The target is a DUF4136 domain-containing protein from the Flavobacteriaceae. Its binding site combines exposed β-strands with neighboring loops and offers a mix of aromatic, acidic and backbone groups.

Target sequence: MKFIPFLLFFLILTSCNAPQAVYDYDQQINFSQYQTFDIYPDLRTGLSQLDEERLIKSARHQLQNKSLSHSTNPDLYLNIYSEEYRQQSDSRLGIGVGGGSRNVGVGVSGGIPLGGPETYLRLTFDLIDAKTDALVWQAVVESSFDLNASPTERQKRFDQIVQKALAGYPPKR

The starting design is an 80-residue minibinder that lays two helices across this site: SLLGAMKYLMWRIKRLIERIRNFLEMMRARRERRGGSGELSPEEREEIEQFRRSVKQQMEQLARMKKRIIKKFEELLAAQ

Computed backbone of the complex, before any changes:
């Protein structure tokens, strides 16, 4: 019992760096009908080849923990695509005082190194019904990403991003 | 289904356009912080080239999605 308050305080400190996710889904779909998956044909995330392989490896592994098995004739296709993003700083996006949007800085100052580890990555995970080609489920995950991270650290970060994305599948009705 | 696939393609195109806008604004903001708008540094040229290749890959996937939609449309017309 003494560790519960300590654990909660520790989790609060770490949540500042956790990936953030937003989910959407087709409310008319019964997701229990889906039993198999494959990667979307000719998937191109926009990441480097090695990072794309890390991401796909993580996604394939973690989808199997959602009671989905791989099939070349699947029920669902997974598509993933990326955006580089300066999340939390509209002034860093060139949206200044005269740019027509509010200049609400979110802790980014003019002293921050350009192109450094403070680049944010937005990854969109789409599940597409293979029969209808319709988007049935989506997760958008935004995360800081260290461009200088080691291969091991990169894999760990992608595992965290994928875990956050798939936490919303299947959607709770 | 054909409508679903078309909606998905349009969504993906909108996201790609937004990605390009964000990159251009990031590059503009970065140059302003360095106190100049002049010739691109070798590092900036490499970043732009990497971005261009990344966008090209995504555009190629979108083109293949379009081809599949057109094929499905032609199949529907042939079934009439």

All structures and binding outcomes here are computational estimates, and none has been measured. Each candidate is made from, and compared with, the best design so far, called the baseline. Changes always refer to binder residues.

## Valine at 50

Is Gln50Val tolerated without loss of affinity? Yes, and predicted affinity even improves. Gln50, in the second helix, has no steady target contact, whereas the compact, nonpolar valine rests against the target's Glu84. The binder also shifts, and its Ser1 gains hydrogen bonds to the target's Lys131–Asp133 loop while contacts with Tyr81 and Gly46 are lost. The benefit may therefore owe as much to repositioning as to valine itself. Val50 is carried forward.

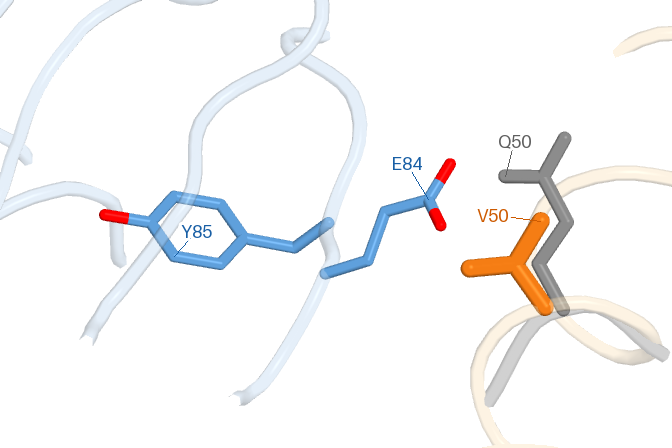
Gln50Val near target Glu84 and Tyr85, with the old binder laid onto the new pose, the old side chain gray, the new one orange and target residues blue. Throughout, dashed lines are the polar contacts of just the one model drawn; some don't hold up in repeat predictions, and the text doesn't count them.

## Phenylalanine at 58

Does Gln58Phe strengthen binding? No, modelled binding gets weaker. Gln58, in the second helix, hydrogen-bonds to the target's Glu83. Phenylalanine cannot do so and finds no lasting contact in the shifted pose, which suggests that this spot suits a polar side chain. Gln58 stays.

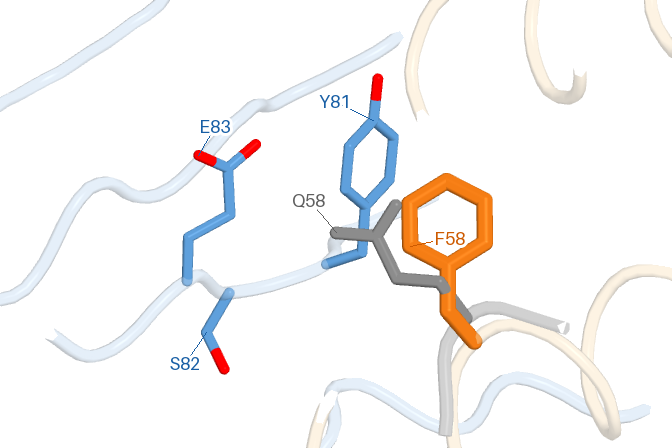
Gln58Phe beside target Tyr81, Ser82 and Glu83.

## Methionine at 5

Is the Ala5Met variant a poorer binder than the baseline? No, it is predicted to be a better one. Both side chains lie against the target's Asp133 from the start of the first helix, but the longer, flexible methionine may cover it more fully. The binder's Tyr8 also gains packing with the target's Tyr40, although its Lys72 loses a salt bridge to Asp133. Met5 joins the baseline.

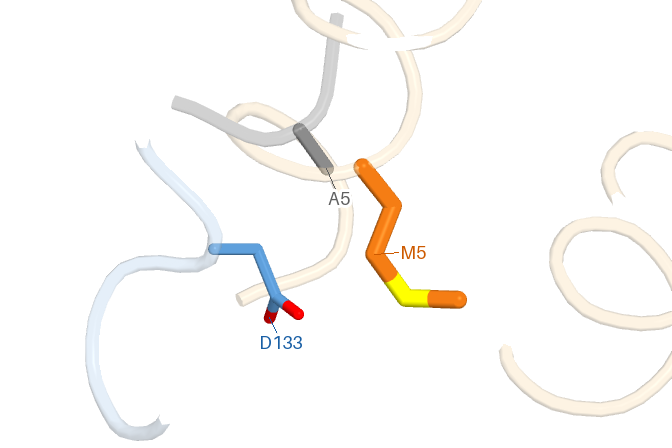
Ala5Met beside target Asp133.

## Lysine at 4, alanine at 46

True or false: the variant with Gly4Lys and Glu46Ala binds less tightly than the baseline. True, it is predicted to bind far less tightly. Beforehand, Gly4 only grazes the target's Thr132 and Asp133, and the binder's Glu46 only grazes the target's Arg86. The variant cannot be placed confidently on the target, so neither change can be singled out. Both are dropped.

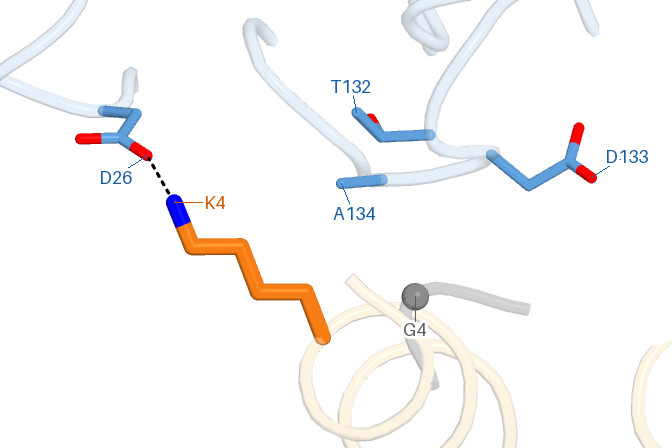
Gly4Lys with target Asp26, Thr132, Asp133 and Ala134.

## Glycine at 1, asparagine at 4

Can Ser1Gly with Gly4Asn be regarded as beneficial? Yes, the pair is computed to help binding. Where Gly4 hardly reaches the target, asparagine hydrogen-bonds to the backbone of Thr132 and nestles against Asp133 and Ala134, as suits a short amide facing an exposed loop. Gly1 gives up serine's bond to the target's Lys131 but holds Thr132 and Asp133 through its own backbone.

The pose shifts too, letting the binder's Ser54 and Gln58 bond to the target backbone at Gly46 and Thr45. The credit belongs to the pair, and both changes are kept.

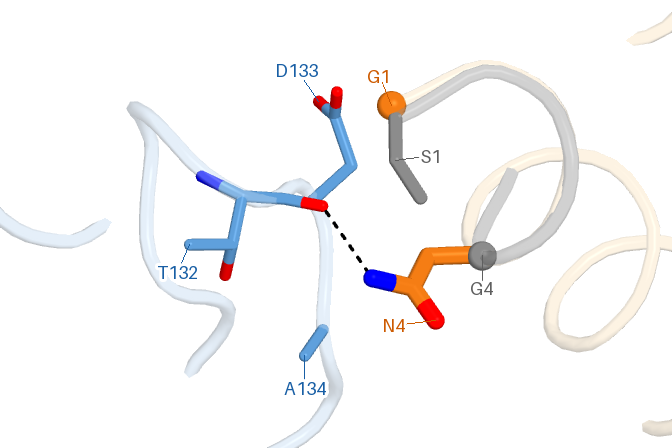
Ser1Gly and Gly4Asn beside target Thr132, Asp133 and Ala134, with the old binder laid onto the new pose.

## Glycine at 4, phenylalanine at 19

Do Asn4Gly and Arg19Phe give the target a stronger partner? No, a weaker one is predicted. Glycine forfeits the hydrogen bond to the target's Thr132. Phenylalanine, in the first helix, still leans on the target's Glu83 but lacks arginine's bond to its backbone. Either loss could matter, and the baseline stands.

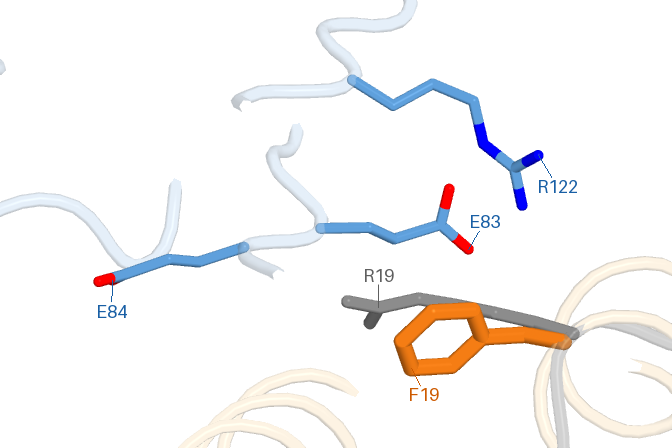
Arg19Phe near target Glu83, Glu84 and Arg122, with the old binder laid onto the new pose.

## Threonine at 50, methionine at 68

Are Val50Thr and Arg68Met tolerated without loss of affinity? Yes, predicted affinity is essentially unchanged. Val50 now sits against the target's Tyr85, and the similarly shaped threonine touches Glu84, Tyr85 and Arg86. Farther along the second helix, methionine trades a salt bridge with the target's Asp42 for packing on Tyr40. Gains and losses may cancel, and neither change is adopted.

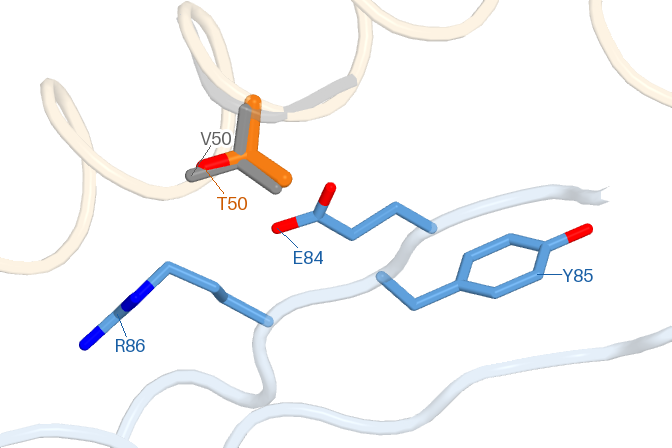
Val50Thr beside target Glu84, Tyr85 and Arg86, with the old binder laid onto the new pose.

## Isoleucine at 68

Does Arg68Ile strengthen binding? No, modelled binding gets much weaker. The salt bridge to the target's Asp42 disappears, and isoleucine merely brushes Pro41. The methionine variant loses that bridge without harm, so the likelier problem is that isoleucine, branched close to the backbone, fails to reach the target's Tyr40 in compensation. Arg68 stays.

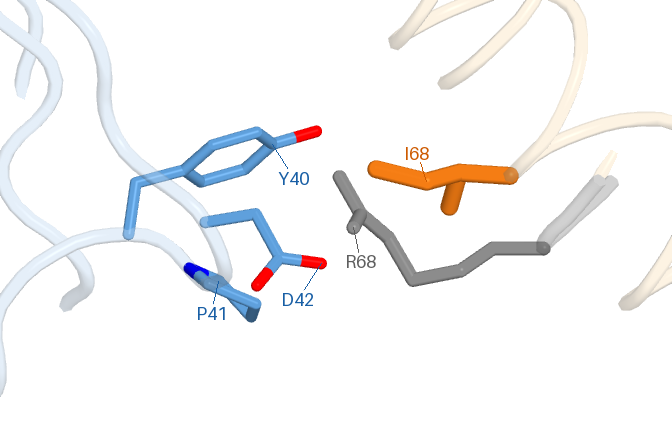
Arg68Ile near target Tyr40, Pro41 and Asp42.

## Phenylalanine at 8, lysine at 44

Is the variant with Tyr8Phe and Glu44Lys a poorer binder? Yes, a far poorer one by prediction, with no reliable bound arrangement. Tyr8, in the first helix, sets its ring among the target's Tyr40, Asp126, Ile128 and Leu135 while hydrogen-bonding to Asn79 and Asp126. The binder's Glu44 has no steady contact. Losing the tyrosine hydroxyl is a plausible cause, but the charge reversal cannot be excluded. Both changes are discarded.

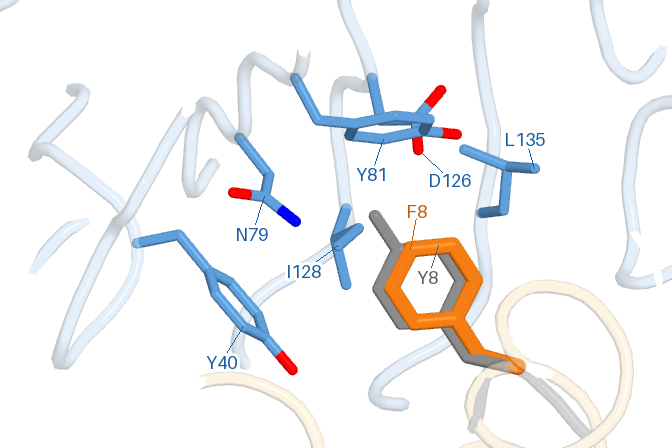
Tyr8Phe among target Tyr40, Asn79, Tyr81, Asp126, Ile128 and Leu135, with the variant laid onto the earlier pose.

## Leucine at 80

True or false: the Gln80Leu variant binds less tightly than the baseline. True, according to the prediction. Neither residue, at the binder's C-terminus, makes steady contact with the target. The pose shifts, but the contacts do not explain the decline. Gln80 is retained.

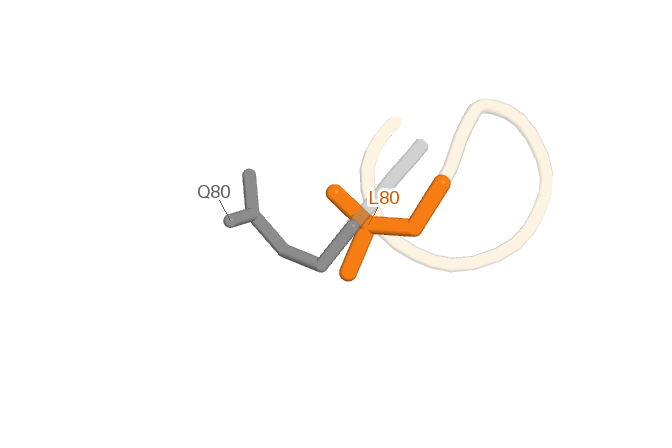
Gln80Leu, with no target residue close enough to be drawn.

## Glycine at 4

Can Asn4Gly on its own be regarded as beneficial? No, it is computed to be detrimental. Glycine loses asparagine's hydrogen bond and close fit against the target's Thr132–Ala134 stretch, and the binder's Ser54 and Gln58 let go of Gly46 and Thr45 as the pose moves. This isolates a contribution from Asn4, which stays, and shows that the earlier decline need not involve Arg19Phe.

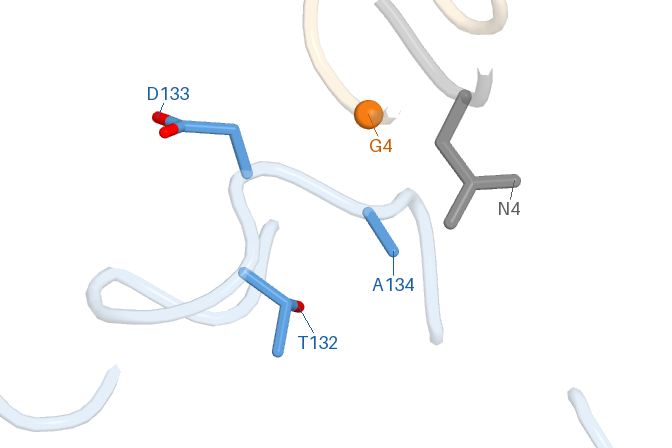
Asn4Gly beside target Thr132, Asp133 and Ala134.

## Leucine at 68

Does Arg68Leu give the target a stronger partner? No, an equivalent one is predicted. Leucine gives up the salt bridge to the target's Asp42 but settles against Tyr40 and Pro41. Its contrast with isoleucine, an isomer, suggests that shape decides whether nonpolar packing can replace the charge pair. The baseline keeps Arg68.

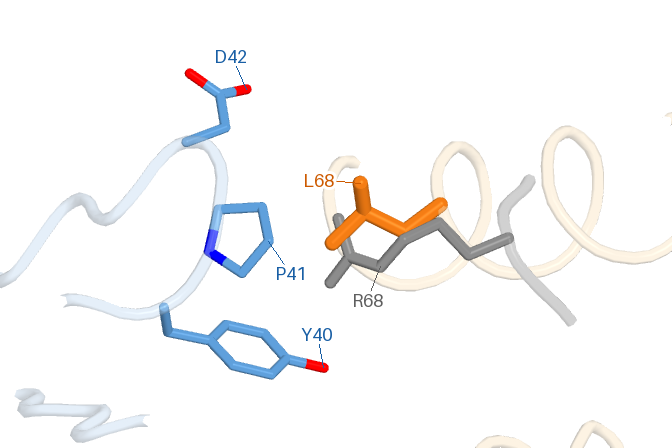
Arg68Leu beside target Tyr40, Pro41 and Asp42.

## Arginine at 47

Is Glu47Arg tolerated without loss of affinity? Yes, computed affinity stays about level. The binder's Glu47, early in the second helix, forms a salt bridge with the target's Arg86, while arginine finds no steady partner. The bridge apparently adds little, perhaps because water competes for it. The change is not kept.

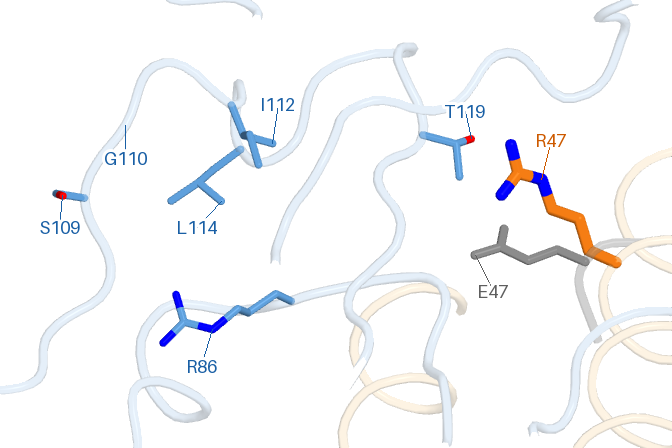
Glu47Arg with target Arg86, Ser109, Gly110, Ile112, Leu114 and Thr119.

## Phenylalanine at 11, serine at 61

Do Trp11Phe and Gln61Ser strengthen binding? No, predicted binding gets far weaker. In the first helix, phenylalanine packs against the target's Leu135 and Gln138, where tryptophan makes only glancing contacts. In the second, Gln61 lies along the target's Asp42, Leu43 and Arg44 and hydrogen-bonds to Asn79, whereas the short serine scarcely reaches Arg44. That loss is the likelier cause, though it is not tested alone. Both changes are dropped.

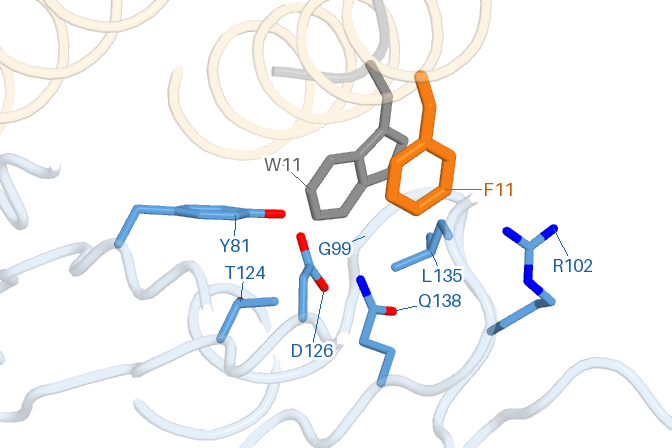
Trp11Phe with target residues including Tyr81, Asp126, Leu135 and Gln138.

## Alanine at 30

Is the Arg30Ala variant a poorer binder? Yes, it is modelled as much poorer. Arg30, late in the first helix, sits near the target's Arg86, so removing it might be expected to relieve repulsion. Alanine makes no steady contact and the pose shifts, but the contacts leave so large a drop unexplained. Arg30 stays.

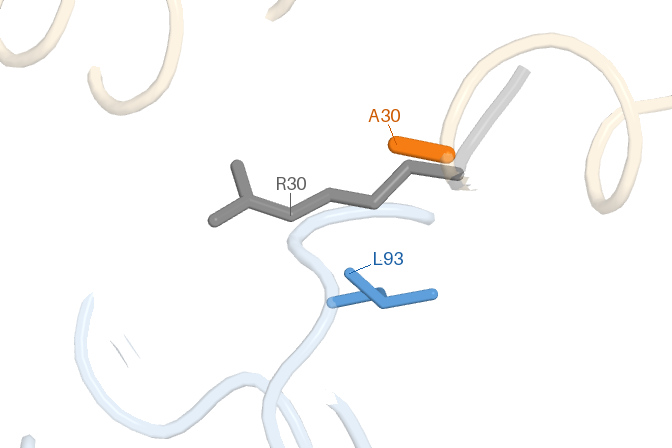
Arg30Ala near target Leu93, with the old binder laid onto the new pose.

## Tyrosine at 64

True or false: the Arg64Tyr variant binds less tightly than the baseline. False; predicted binding is roughly equal. Arg64, in the second helix, forms a salt bridge with the target's Asp42. Tyrosine instead packs against the target's Arg44 and hydrogen-bonds to it, apparently an even exchange. The baseline is unchanged.

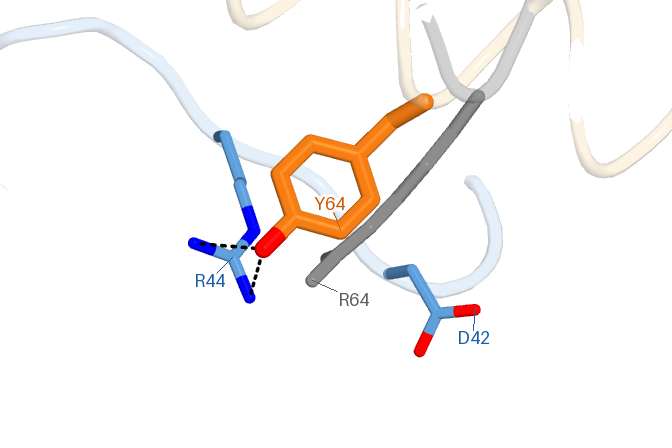
Arg64Tyr beside target Asp42 and Arg44.

## Aspartate at 57, alanine at 64

Can Gln57Asp with Arg64Ala be regarded as beneficial? No, the pair is computed to be inconsequential. Gln57, in the second helix, bonds to the target backbone at Gly46 and Leu47, while aspartate just skims Arg44. Alanine still touches the target's Asp42 but cannot form a salt bridge. The lost bonds seem dispensable here, though neither change is adopted.

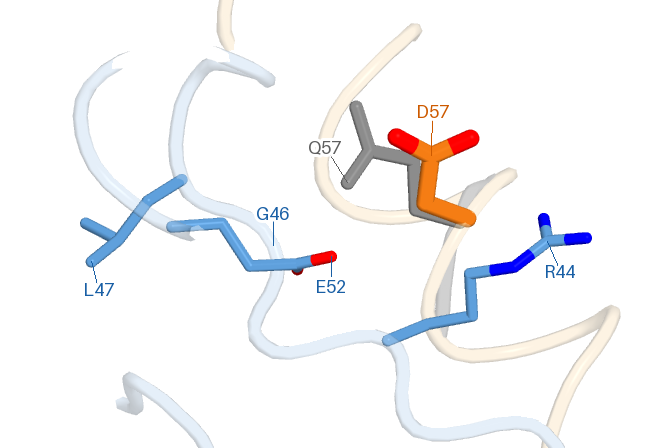
Gln57Asp near target Arg44, Gly46, Leu47 and Glu52.

## Methionine at 30, tyrosine at 54

Do Arg30Met and Ser54Tyr give the target a stronger partner? No, a far weaker one is predicted. Methionine leaves the target's Arg86 and hardly touches Gln87. The small Ser54 bonds to the target's Gly46 backbone, whereas the bulky tyrosine lies against Glu83, and in the shifted pose the binder's Gln58 loses its bonds to Thr45 and Ser82. Crowding may contribute, but replacing Arg30 with alanine is already costly, so tyrosine cannot take the blame alone. Neither change is kept.

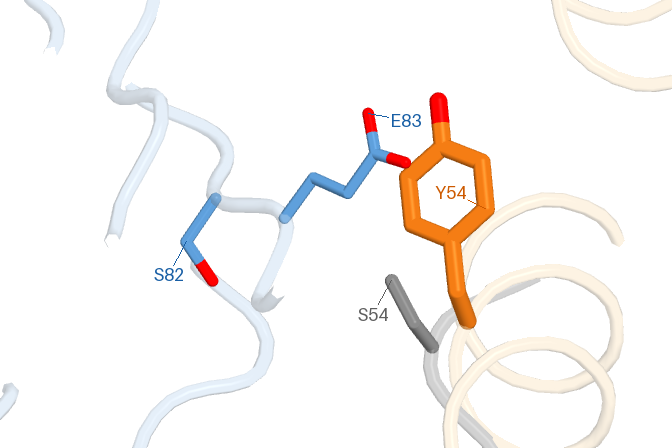
Ser54Tyr beside target Ser82 and Glu83, with the old binder laid onto the new pose.

## The overall best design

The best design carries Ser1Gly, Gly4Asn, Ala5Met and Gln50Val. It has a confidently modelled interface and is predicted to bind far better than the starting design.

Final sequence: GLLNMMKYLMWRIKRLIERIRNFLEMMRARRERRGGSGELSPEEREEIEVFRRSVKQQMEQLARMKKRIIKKFEELLAAQ

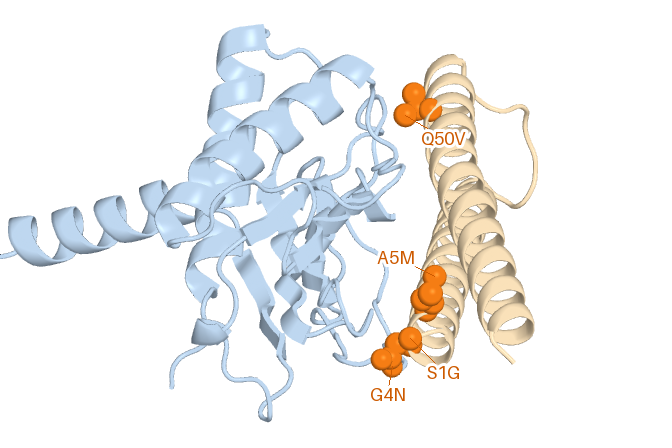
The final complex, with the target pale blue, the binder pale orange and side chains that differ from the start as orange spheres.

## What this target wants

The predictions favor a binder whose N-terminus grips the target's Thr132–Ala134 loop, with a short hydrogen-bonding amide at position 4 and methionine at 5. They favor a compact side chain at 50, beside the target's Glu84 and Tyr85, and polar glutamine at 58. Tyr8 and Gln61, which both bond to the target's Asn79, also appear to carry the interface and are best kept, as is the small Ser54, although each is changed only as part of a pair.

The binder's salt bridges at 47, 64 and 68 look negotiable, provided that a replacement at 68 reaches the target's Tyr40, as leucine and methionine do. The predictions argue against glycine at 4, phenylalanine at 58 and isoleucine at 68. They also discourage removing Arg30 or putting leucine at 80, for reasons the contacts do not reveal.